# Side-chain changes in a nanobody designed against an Lrp/AsnC domain

A leucine on a helix, lying between the nanobody's CDR1 and CDR3 loops, marked the modelled binding site on the target, an Lrp/AsnC ligand binding domain-containing protein from Bacteroidota. The site ran from that helix through a short loop to a neighbouring strand. All structures and binding effects described here were computed, not measured.

Target sequence: MENSFFCNIKLKQHDKKIGHRFVEDILNIDEVVECYHISGDYDFILKVYAKDMKHYQDFVFNKLGSVESIGSTQYFCNGRNKKYA

Starting nanobody: EVQLVESGGGLVQPGGSLRLSCAASGRTSPKRPLAWFRQAPGQEREFVAGITGRSGSTLYADSVRGRFTNSRDNSKNTLYLQMNSLRAEDTAVYYCAAMLGFGEEVVYSESQVMYWGQGTLVTVSS

Co-folded model of the target and the binder:
């Protein structure tokens, strides 16, 4: 059983190459099921499936933490809706 | 990097059919939405058809709905556009596109395209 989490991503720099590199890296991360380019304070929103908050935190620190292009992140928990993987 | 190569364009009579193919190579992913755009002479490039990655949901421009069918073979990394009941106004260079984002709510606009193919010319003329 998995929960949906949303993660706002700010890249280190507003550069087309960095943005493309980010998406290429994210495509290979199974937990990330959706990725949207947005305008405003953040560059991307990710939809992430994780078993629970603990697994989500592990995902953030271990997998997102290794993505070089990310400058900062912000998370939201969607604990009321469950979704098939 | 992803490379997109279109084929299948040509000259066809009104009412005829063509099938376009787009071969994708490089760092491909079944998550990435793929789309067809087209550009007629003197016009802006416009969206024709899109297909989402995992769900395979399709979206069509109103001008082609019911006549064009977009499909995808993930095992071959190939996107297809079956064009039936062709009209003179379908004359354009058709482009394959790989979208920047992925998911159910991806917007199919030029500004959201990450990679473009070279284009293939379709001419509908008697």
């Amino acid at each position: 059983m998995e929960n949906s989490f949303f993660c706002n991503i700010k890249l280190k720099q507003h550069d087309k190459k960095i943005g493309h590199r980010f998406v290429e890296d994210i495509l290979n991360i199974d937990e990330v099921v959706e990725c949207y380019h947005i305008s405003g304070d953040y560059d991307f929103i990710l939809k992430v499936y994780a078993k629970d908050m603990k697994h989500y935190q592990d995902f953030v620190f271990n997998k997102l933490g290794s993505v070089e292009s990310i400058g900062s992140t912000q998370y939201f928990c969607n604990g009321r809706n469950k979704k098939y993987a | 990097e992803v490379q997109l190569v279109e084929s299948g364009g040509g000259l066809v009579q009104p009412g005829g059919s063509l099938r376009l193919s787009c071969a994708a190579s490089g760092r491909t992913s079944p998550k990435r939405p793929l789309a067809w755009f087209r550009q007629a002479p003197g016009q802006e490039r416009e969206f024709v058809a899109g297909i989402t990655g995992r769900s395979g949901s399709t979206l069509y421009a109103d001008s082609v709905r019911g006549r064009f069918t977009n499909s995808r073979d993930n095992s071959k990394n190939t996107l297809y556009l079956q064009m039936n009941s062709l009209r003179a106004e379908d004359t354009a260079v058709y482009y394959c596109a790989a979208m920047l984002g992925f998911g159910e709510e991806v917007v199919y606009s030029e500004s959201q395209v990450m990679y473009w193919g070279q284009g293939t010319l379709v001419t509908v003329s008697s």

Numbering is sequential along each chain rather than by an antibody scheme, and residues belong to the nanobody unless identified as the target's. Initially, CDR1 lay against target Glu24 and Leu27, while CDR3 reached across the helix to the strand spanning target Val33 to His37. Each mutant was built on the current lead, the best design up to that point.

## 1. p.Phe102Ser and p.Glu105Arg

With p.Phe102Ser and p.Glu105Arg in CDR3, predicted binding was greatly reduced. Phe102 had nestled among target Ile26, Leu27 and Val32 to Cys35, while Glu105 lay against target Tyr36. The mutant could not be placed reliably. Serine would leave much of the ring's space empty, a plausible cause, although this mutant alone could not separate the changes. The starting design was kept.

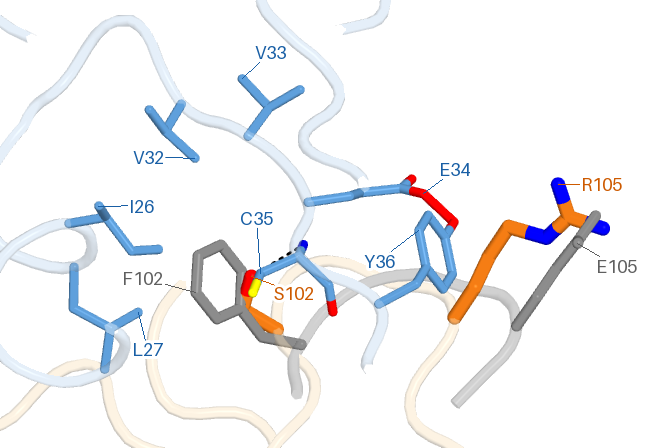
The p.Phe102Ser and p.Glu105Arg changes near target Leu27, Cys35 and Tyr36, with old side chains gray, new ones orange and target residues blue. Only one of the repeated predictions is pictured each time, with dashes for its possible hydrogen bonds; a bond that most other predictions lack is treated as absent in the text.

## 2. p.Glu105Arg

Made alone, p.Glu105Arg improved predicted binding, and this mutant became the current lead. Arginine preserved the packing and backbone hydrogen bond with target Tyr36 and added a salt bridge to target Glu34. Replacing a negative charge with a positive one beside that acidic strand residue probably explained the gain. The result also pointed to p.Phe102Ser as the damaging change in mutant 1.

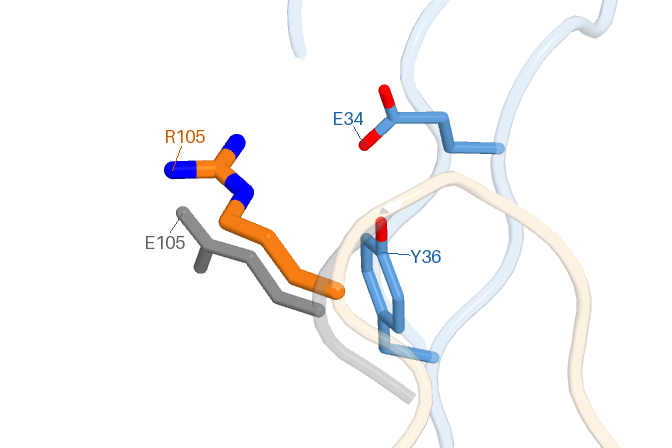
The p.Glu105Arg change beside target Glu34 and Tyr36.

## 3. p.Glu104Ile

After p.Glu104Ile in CDR3, computed binding went down. Both side chains only grazed target Glu34 and Tyr36. Elsewhere, Arg105 lost its hold on target Tyr36 and Leu100 lost contact with target Phe44, although Arg32 gained packing against target Leu27. The branched isoleucine may have shifted the loop along the strand, and it was not retained.

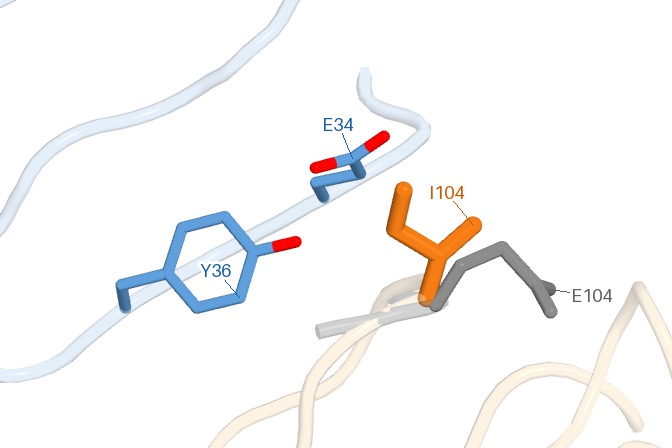
The p.Glu104Ile change with target Glu34 and Tyr36.

## 4. p.Arg27His

The CDR1 change p.Arg27His left predicted binding essentially unchanged and was not adopted. Arg27 had formed a salt bridge with target Glu24 in the starting model, but in the current lead it merely brushed target Glu24 and Asn28. Histidine stayed marginally in touch with the glutamate, so there was apparently little to lose.

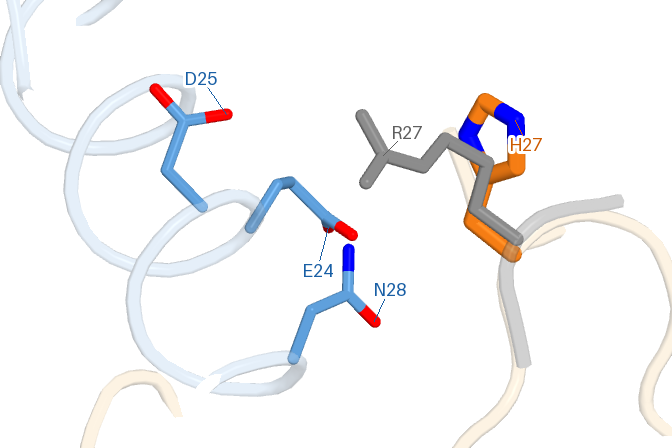
The p.Arg27His change near target Glu24, Asp25 and Asn28.

## 5. p.Arg27Tyr and p.Phe102Trp

Combining p.Arg27Tyr with p.Phe102Trp gave about the same computed binding, and the current lead stood. Tyr27 made no lasting contact. Trp102 occupied the phenylalanine's site and kept the backbone hydrogen bond to target Cys35. It exchanged packing on target Val33 for target Val23 and hydrogen-bonded to the backbone of target Val32. The site thus seemed to accept a larger aromatic ring, without evident benefit in this pairing.

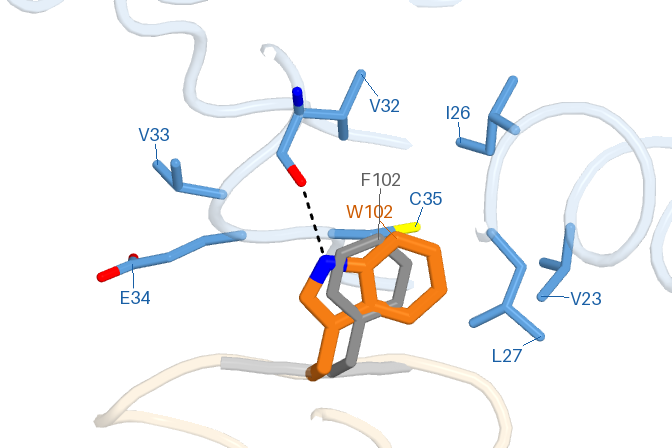
The p.Phe102Trp change among target Val23, Leu27, Val32 and Cys35.

## 6. p.Lys31Leu

The p.Lys31Leu change in CDR1 reduced predicted binding. Lysine had packed against target Leu27 and donated hydrogen bonds to the backbone of target Leu27, Ile29 and Val32, whereas leucine kept only the packing. Carbonyl groups exposed at the end of a helix suit a positively charged amine, and a hydrocarbon side chain cannot satisfy them, which probably accounted for the loss. Lys31 stayed.

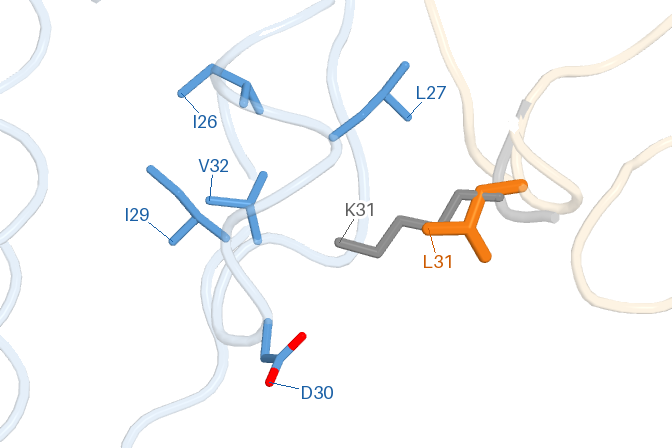
The p.Lys31Leu change beside target Leu27, Ile29 and Val32.

## 7. p.Arg27Ala, p.Gly101Gln and p.Phe102Arg

With p.Arg27Ala, p.Gly101Gln and p.Phe102Arg, computed binding went down sharply. No dependable complex emerged, and the mutant was dropped. Arginine at 102 would bring a charge into the largely nonpolar space between the target's helix and strand. Glutamine could also crowd the loop where Gly101 had skimmed target Cys35, so no single change could be blamed.

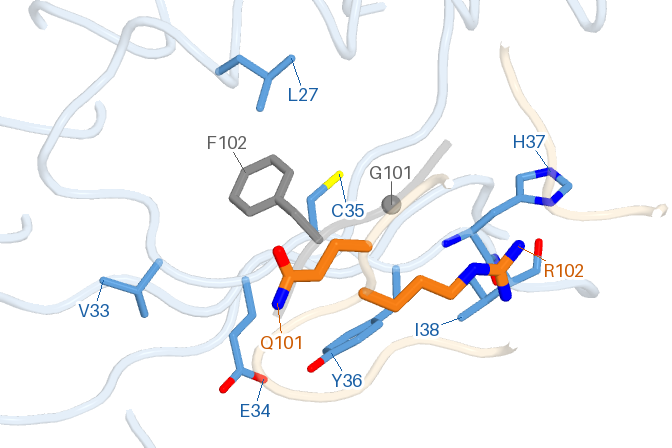
The p.Phe102Arg and p.Gly101Gln changes laid onto the earlier design's pose, near target Leu27, Cys35 and Tyr36.

## 8. p.Gly103Phe

On its own, p.Gly103Phe in CDR3 greatly reduced predicted binding. Gly103 had made only glancing contact with target Val33, Glu34 and Tyr36, yet the mutant had no well-defined position on the target. There may have been no room for a ring so near the strand, or the loop may have needed backbone angles that glycine adopts easily. Glycine was retained.

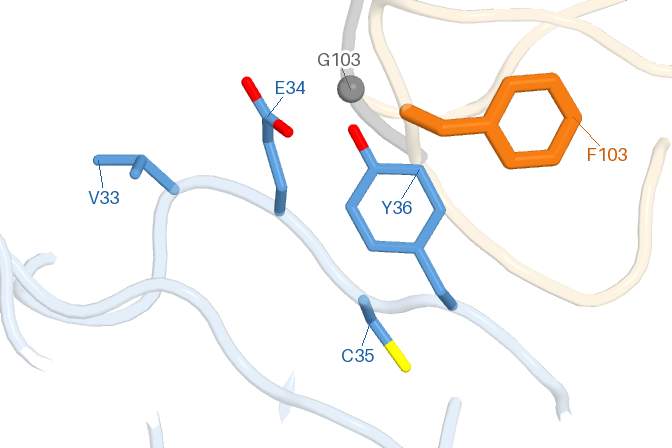
The p.Gly103Phe change alongside target Val33 to Tyr36.

## 9. p.Leu100Tyr and p.Tyr115Arg

Together, the CDR3 changes p.Leu100Tyr and p.Tyr115Arg lowered computed binding, and neither was kept. Tyr100 preserved the leucine's contacts with target Val23, His37 and Phe44 and added a hydrogen bond to target His20. Arg115, however, lost the tyrosine's hydrogen bond to target Glu24 and formed no salt bridge in its place. Arg105 also lost its backbone bond to target Tyr36, and Arg27 approached the like-charged target Arg21. These costs apparently outweighed the new contacts.

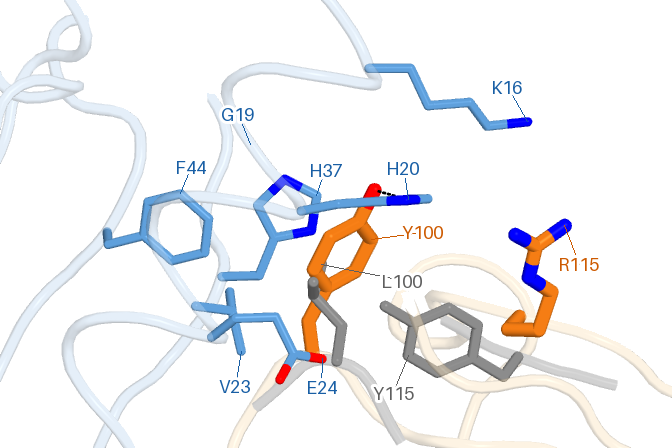
The p.Leu100Tyr and p.Tyr115Arg changes with target His20, Val23, Glu24 and Phe44.

## 10. p.Phe102Met and p.Arg105Thr

For p.Phe102Met with p.Arg105Thr, predicted binding was much reduced, leaving the current lead in place. The mutant's orientation was uncertain. Methionine is hydrophobic but lacks the flat, rigid surface that phenylalanine presented to the target, and threonine cannot reproduce the salt bridge to target Glu34. Either loss, or both, could have mattered.

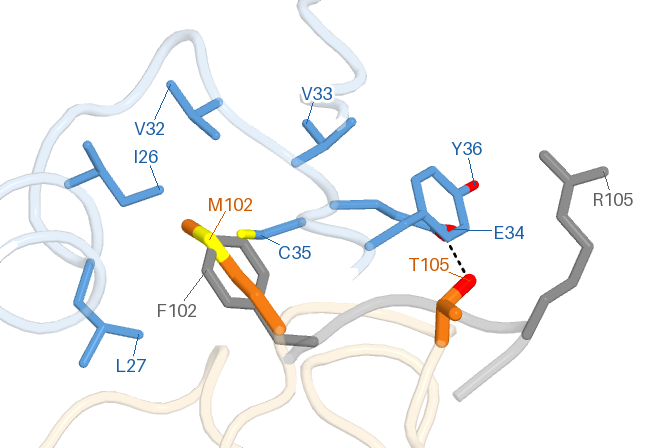
The p.Phe102Met and p.Arg105Thr changes near target Leu27, Glu34 and Tyr36.

## 11. p.Arg54Ser, p.Leu100Thr and p.Met114Lys

The mutant carrying p.Arg54Ser, p.Leu100Thr and p.Met114Lys showed a large fall in computed binding and was discarded. In the current lead, Arg54 of CDR2 rested on target Val33, Leu100 covered target Val23, His37 and Phe44, and Met114 lay against target His20 and Glu24. No reliable arrangement replaced these contacts. Shorter or more polar side chains may have weakened packing in several places at once.

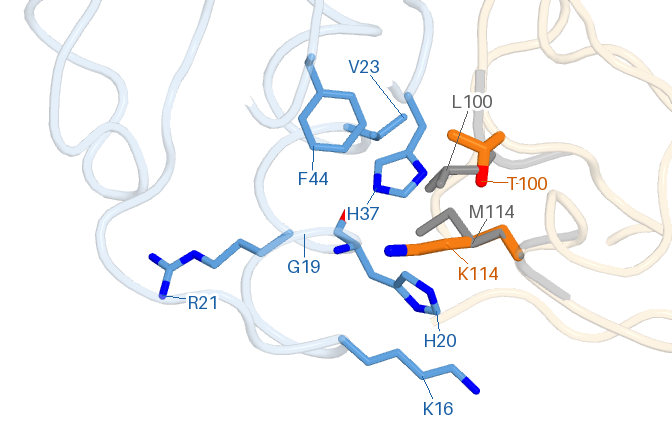
The p.Leu100Thr and p.Met114Lys changes superimposed on the earlier design's pose, near target His20, Val23 and Phe44.

## 12. p.Arg27Tyr and p.Gly103Glu

Pairing p.Arg27Tyr with p.Gly103Glu strongly reduced predicted binding, and both were set aside. The original residues had touched the target only lightly, but the mutant could not be positioned with confidence. Because Tyr27 had been tolerated in mutant 5 and replacing Gly103 had been costly in mutant 8, the glutamate was the likelier cause. It would add bulk and negative charge near target Glu34.

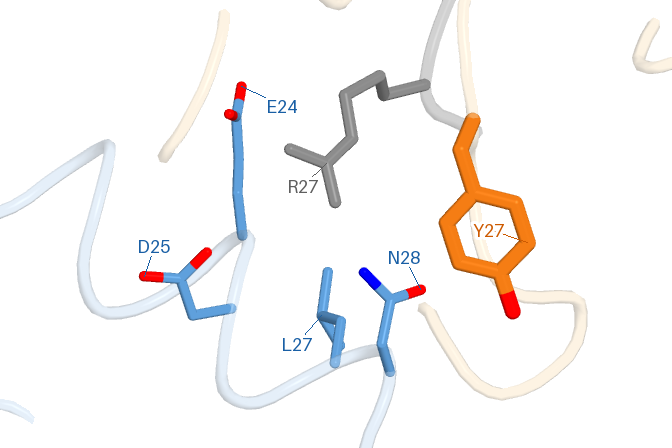
The p.Arg27Tyr change near target Glu24, Asp25, Leu27 and Asn28.

## 13. p.Met114His

With p.Met114His in CDR3, computed binding went down, so methionine stayed. Histidine still packed against target His20 and Glu24 and added a hydrogen bond to the former, which Leu100 now touched as well. The contacts did not explain the decline, and an extra hydrogen bond was evidently no guarantee of improvement.

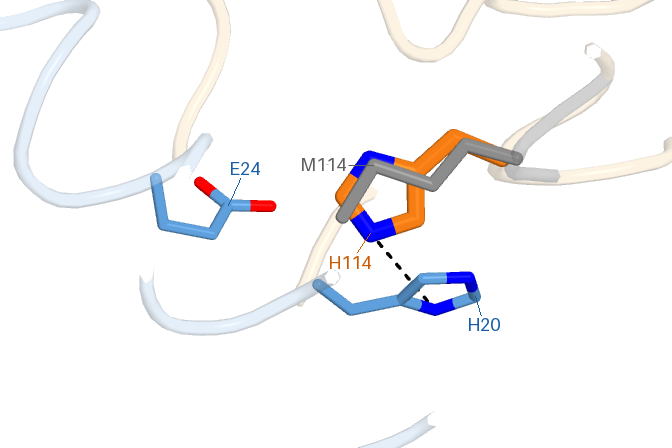
The p.Met114His change beside target His20 and Glu24.

## 14. p.Leu100Met, p.Glu104Trp and p.Met114Arg

Introducing p.Leu100Met, p.Glu104Trp and p.Met114Arg cut predicted binding severely, and none was carried forward. The modelled complex was too uncertain for its contacts to be read. The changes altered the side chain covering target Val23 and Phe44, put a bulky ring near the strand and placed a charge by target His20. Any of these might have unsettled CDR3.

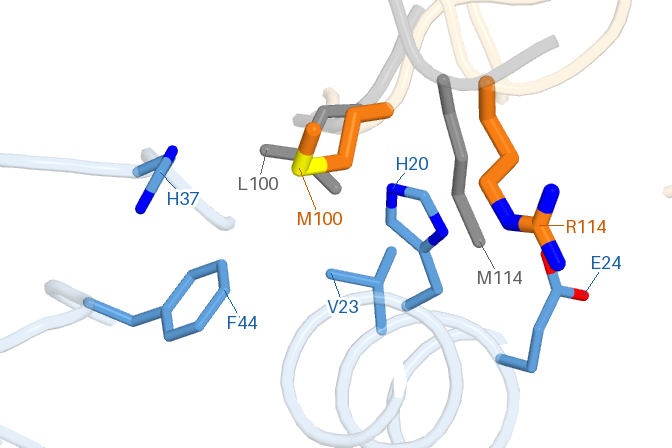
The p.Leu100Met and p.Met114Arg changes with target His20, Val23, Glu24 and Phe44.

## 15. p.Arg27Lys, p.Gly101Ala and p.Glu104Tyr

After p.Arg27Lys, p.Gly101Ala and p.Glu104Tyr, computed binding went down steeply, and the current lead was kept. Lys27 remained peripheral, like the arginine before it. At positions that had scarcely met the target, Ala101 now packed against target Tyr36, while Tyr104 lay on target Glu34 and made a backbone hydrogen bond to target Tyr36. These gains left the result unexplained, although strain around Phe102 was one possibility.

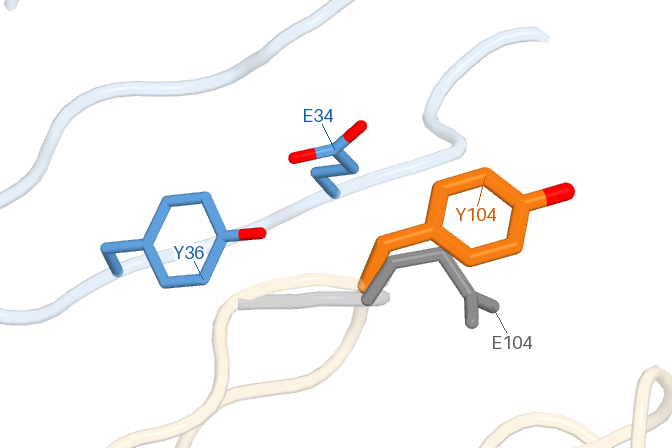
The p.Glu104Tyr change next to target Glu34 and Tyr36.

## 16. p.Met99Pro, p.Tyr108Phe and p.Gln112Asp

With p.Met99Pro, p.Tyr108Phe and p.Gln112Asp in CDR3, predicted binding was improved, and all three entered the current lead. Gln112 had only grazed target His37, whereas Asp112 packed against it and formed a hydrogen bond. Positions 99 and 108 had no persistent target contact before or after. Leu100, Met114 and Tyr115 gained packing on target His20, Val23 and Glu24, respectively. Aspartate suits a histidine partner, and proline may have stiffened the loop, but their contributions were not isolated.

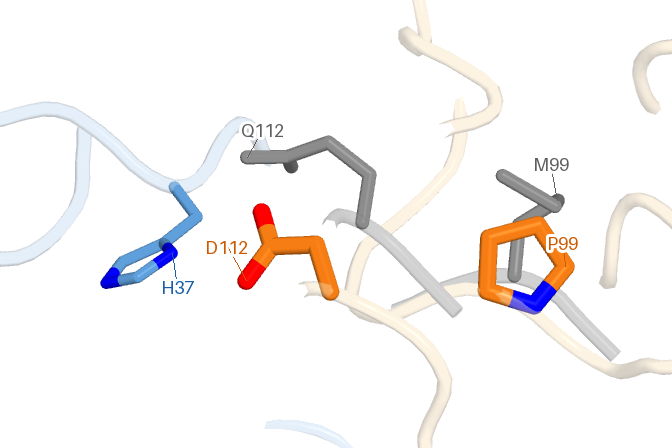
The p.Gln112Asp and p.Met99Pro changes with target His37.

## 17. p.Thr52Ser, p.Ser55Gly and p.Glu110Ile

The CDR2 changes p.Thr52Ser and p.Ser55Gly, made with p.Glu110Ile in CDR3, greatly reduced predicted binding, and the mutant was rejected. None of these positions engaged the target consistently in either design. Nevertheless, Asp112 lost its contacts with target His37, and Arg105 its backbone bond to target Tyr36, suggesting an indirect effect on the shape of CDR3.

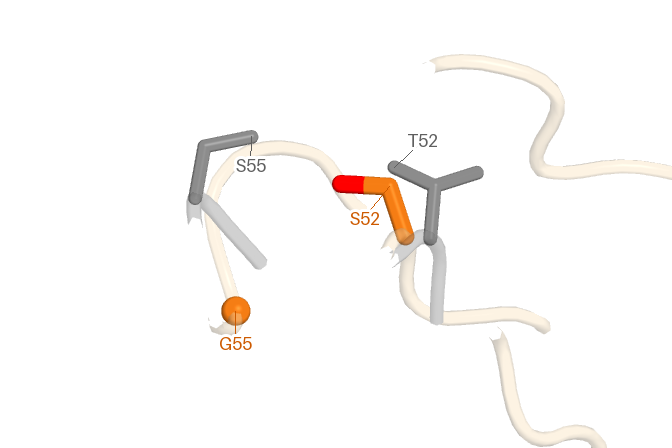
The p.Thr52Ser and p.Ser55Gly changes, with no target residue close enough to be drawn.

## 18. p.Arg27Tyr and p.Val106Thr

When p.Arg27Tyr was combined with p.Val106Thr, computed binding went down, and neither was adopted. Tyr27 gave up the arginine's faint contacts with target Glu24 and Asn28, while Thr106 in CDR3 brushed target Tyr36 much as valine had. Such small differences offered no clear explanation.

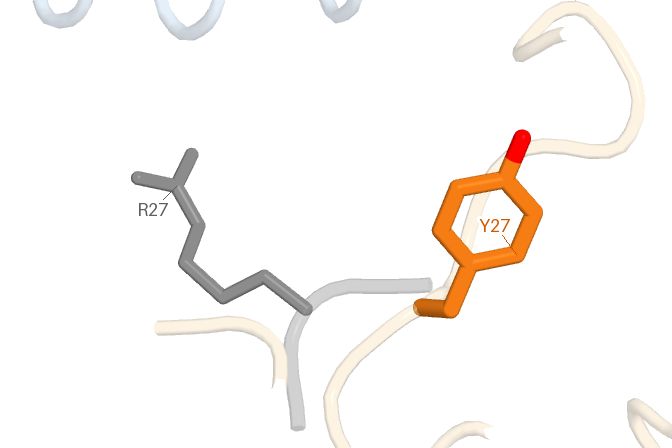
The p.Arg27Tyr change, with the old binder laid onto the new pose and no target residue near enough to be drawn.

## 19. p.Arg32Gln and p.Ser55Gly

With p.Arg32Gln in CDR1 and p.Ser55Gly in CDR2, computed binding went up, and both were kept. Position 32 traded a salt bridge with target Glu24 for packing on target Leu27, while position 55 still made no stable contact. Arg27 gained a salt bridge to target Asp25 and Ser29 packed against target Leu27, although Met114 lost contact with target Glu24. CDR1 may have settled more favorably on the helix, but neither change was tested alone.

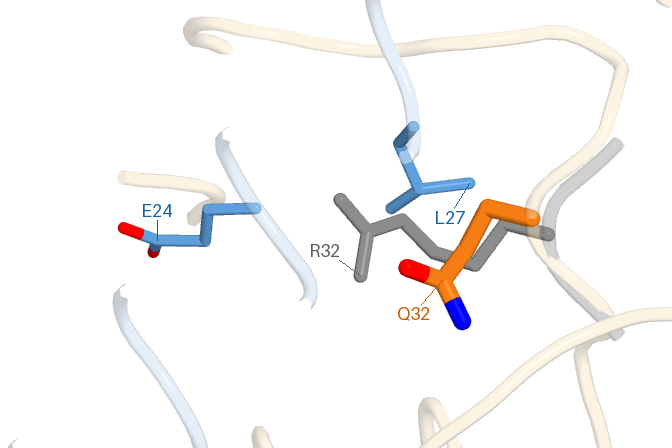
The p.Arg32Gln change beside target Glu24 and Leu27.

## The final design and the target's preferences

Mutant 19 was the best design overall, with predicted binding far above that of the starting nanobody and a confidently modelled interface. It carried p.Arg32Gln, p.Ser55Gly, p.Met99Pro, p.Glu105Arg, p.Tyr108Phe and p.Gln112Asp.

Final nanobody: EVQLVESGGGLVQPGGSLRLSCAASGRTSPKQPLAWFRQAPGQEREFVAGITGRGGSTLYADSVRGRFTNSRDNSKNTLYLQMNSLRAEDTAVYYCAAPLGFGERVVFSESDVMYWGQGTLVTVSS

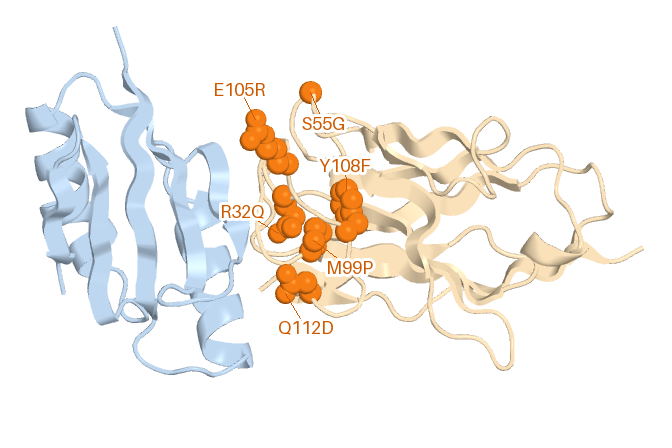
The whole final complex, with the target pale blue, the nanobody pale orange and side chains differing from the start as orange spheres.

The predictions favored an aromatic residue at 102, seated between target Leu27 and the strand, with its backbone bonded to target Cys35. Phenylalanine served, and tryptophan appeared tolerated. Nonpolar Leu100 and Met114 covered the adjoining surface around target His20 and Val23, while Lys31 supplied an amine to the backbone at the end of the target's helix.

Around this core, the models favored arginine over glutamate at 105, although the final interface retained its contacts with target Tyr36 without the salt bridge to target Glu34. The preferred combinations also placed hydrogen-bonding partners at target His37 (Asp112) and target Glu24 (Tyr115), with Ser29 and Gln32 against target Leu27 and Arg27 paired with target Asp25.

The predictions argued against replacing Gly103 with a large residue, removing the amine at 31, or placing isoleucine at 104 or histidine at 114. Every mutant that lost the aromatic ring at 102 or replaced Leu100 or Gly101 also had reduced predicted binding, though always alongside other changes. Overall, they favored preserving the glycine-flanked aromatic anchor and adjusting the residues around it, since added contacts alone did not ensure a gain.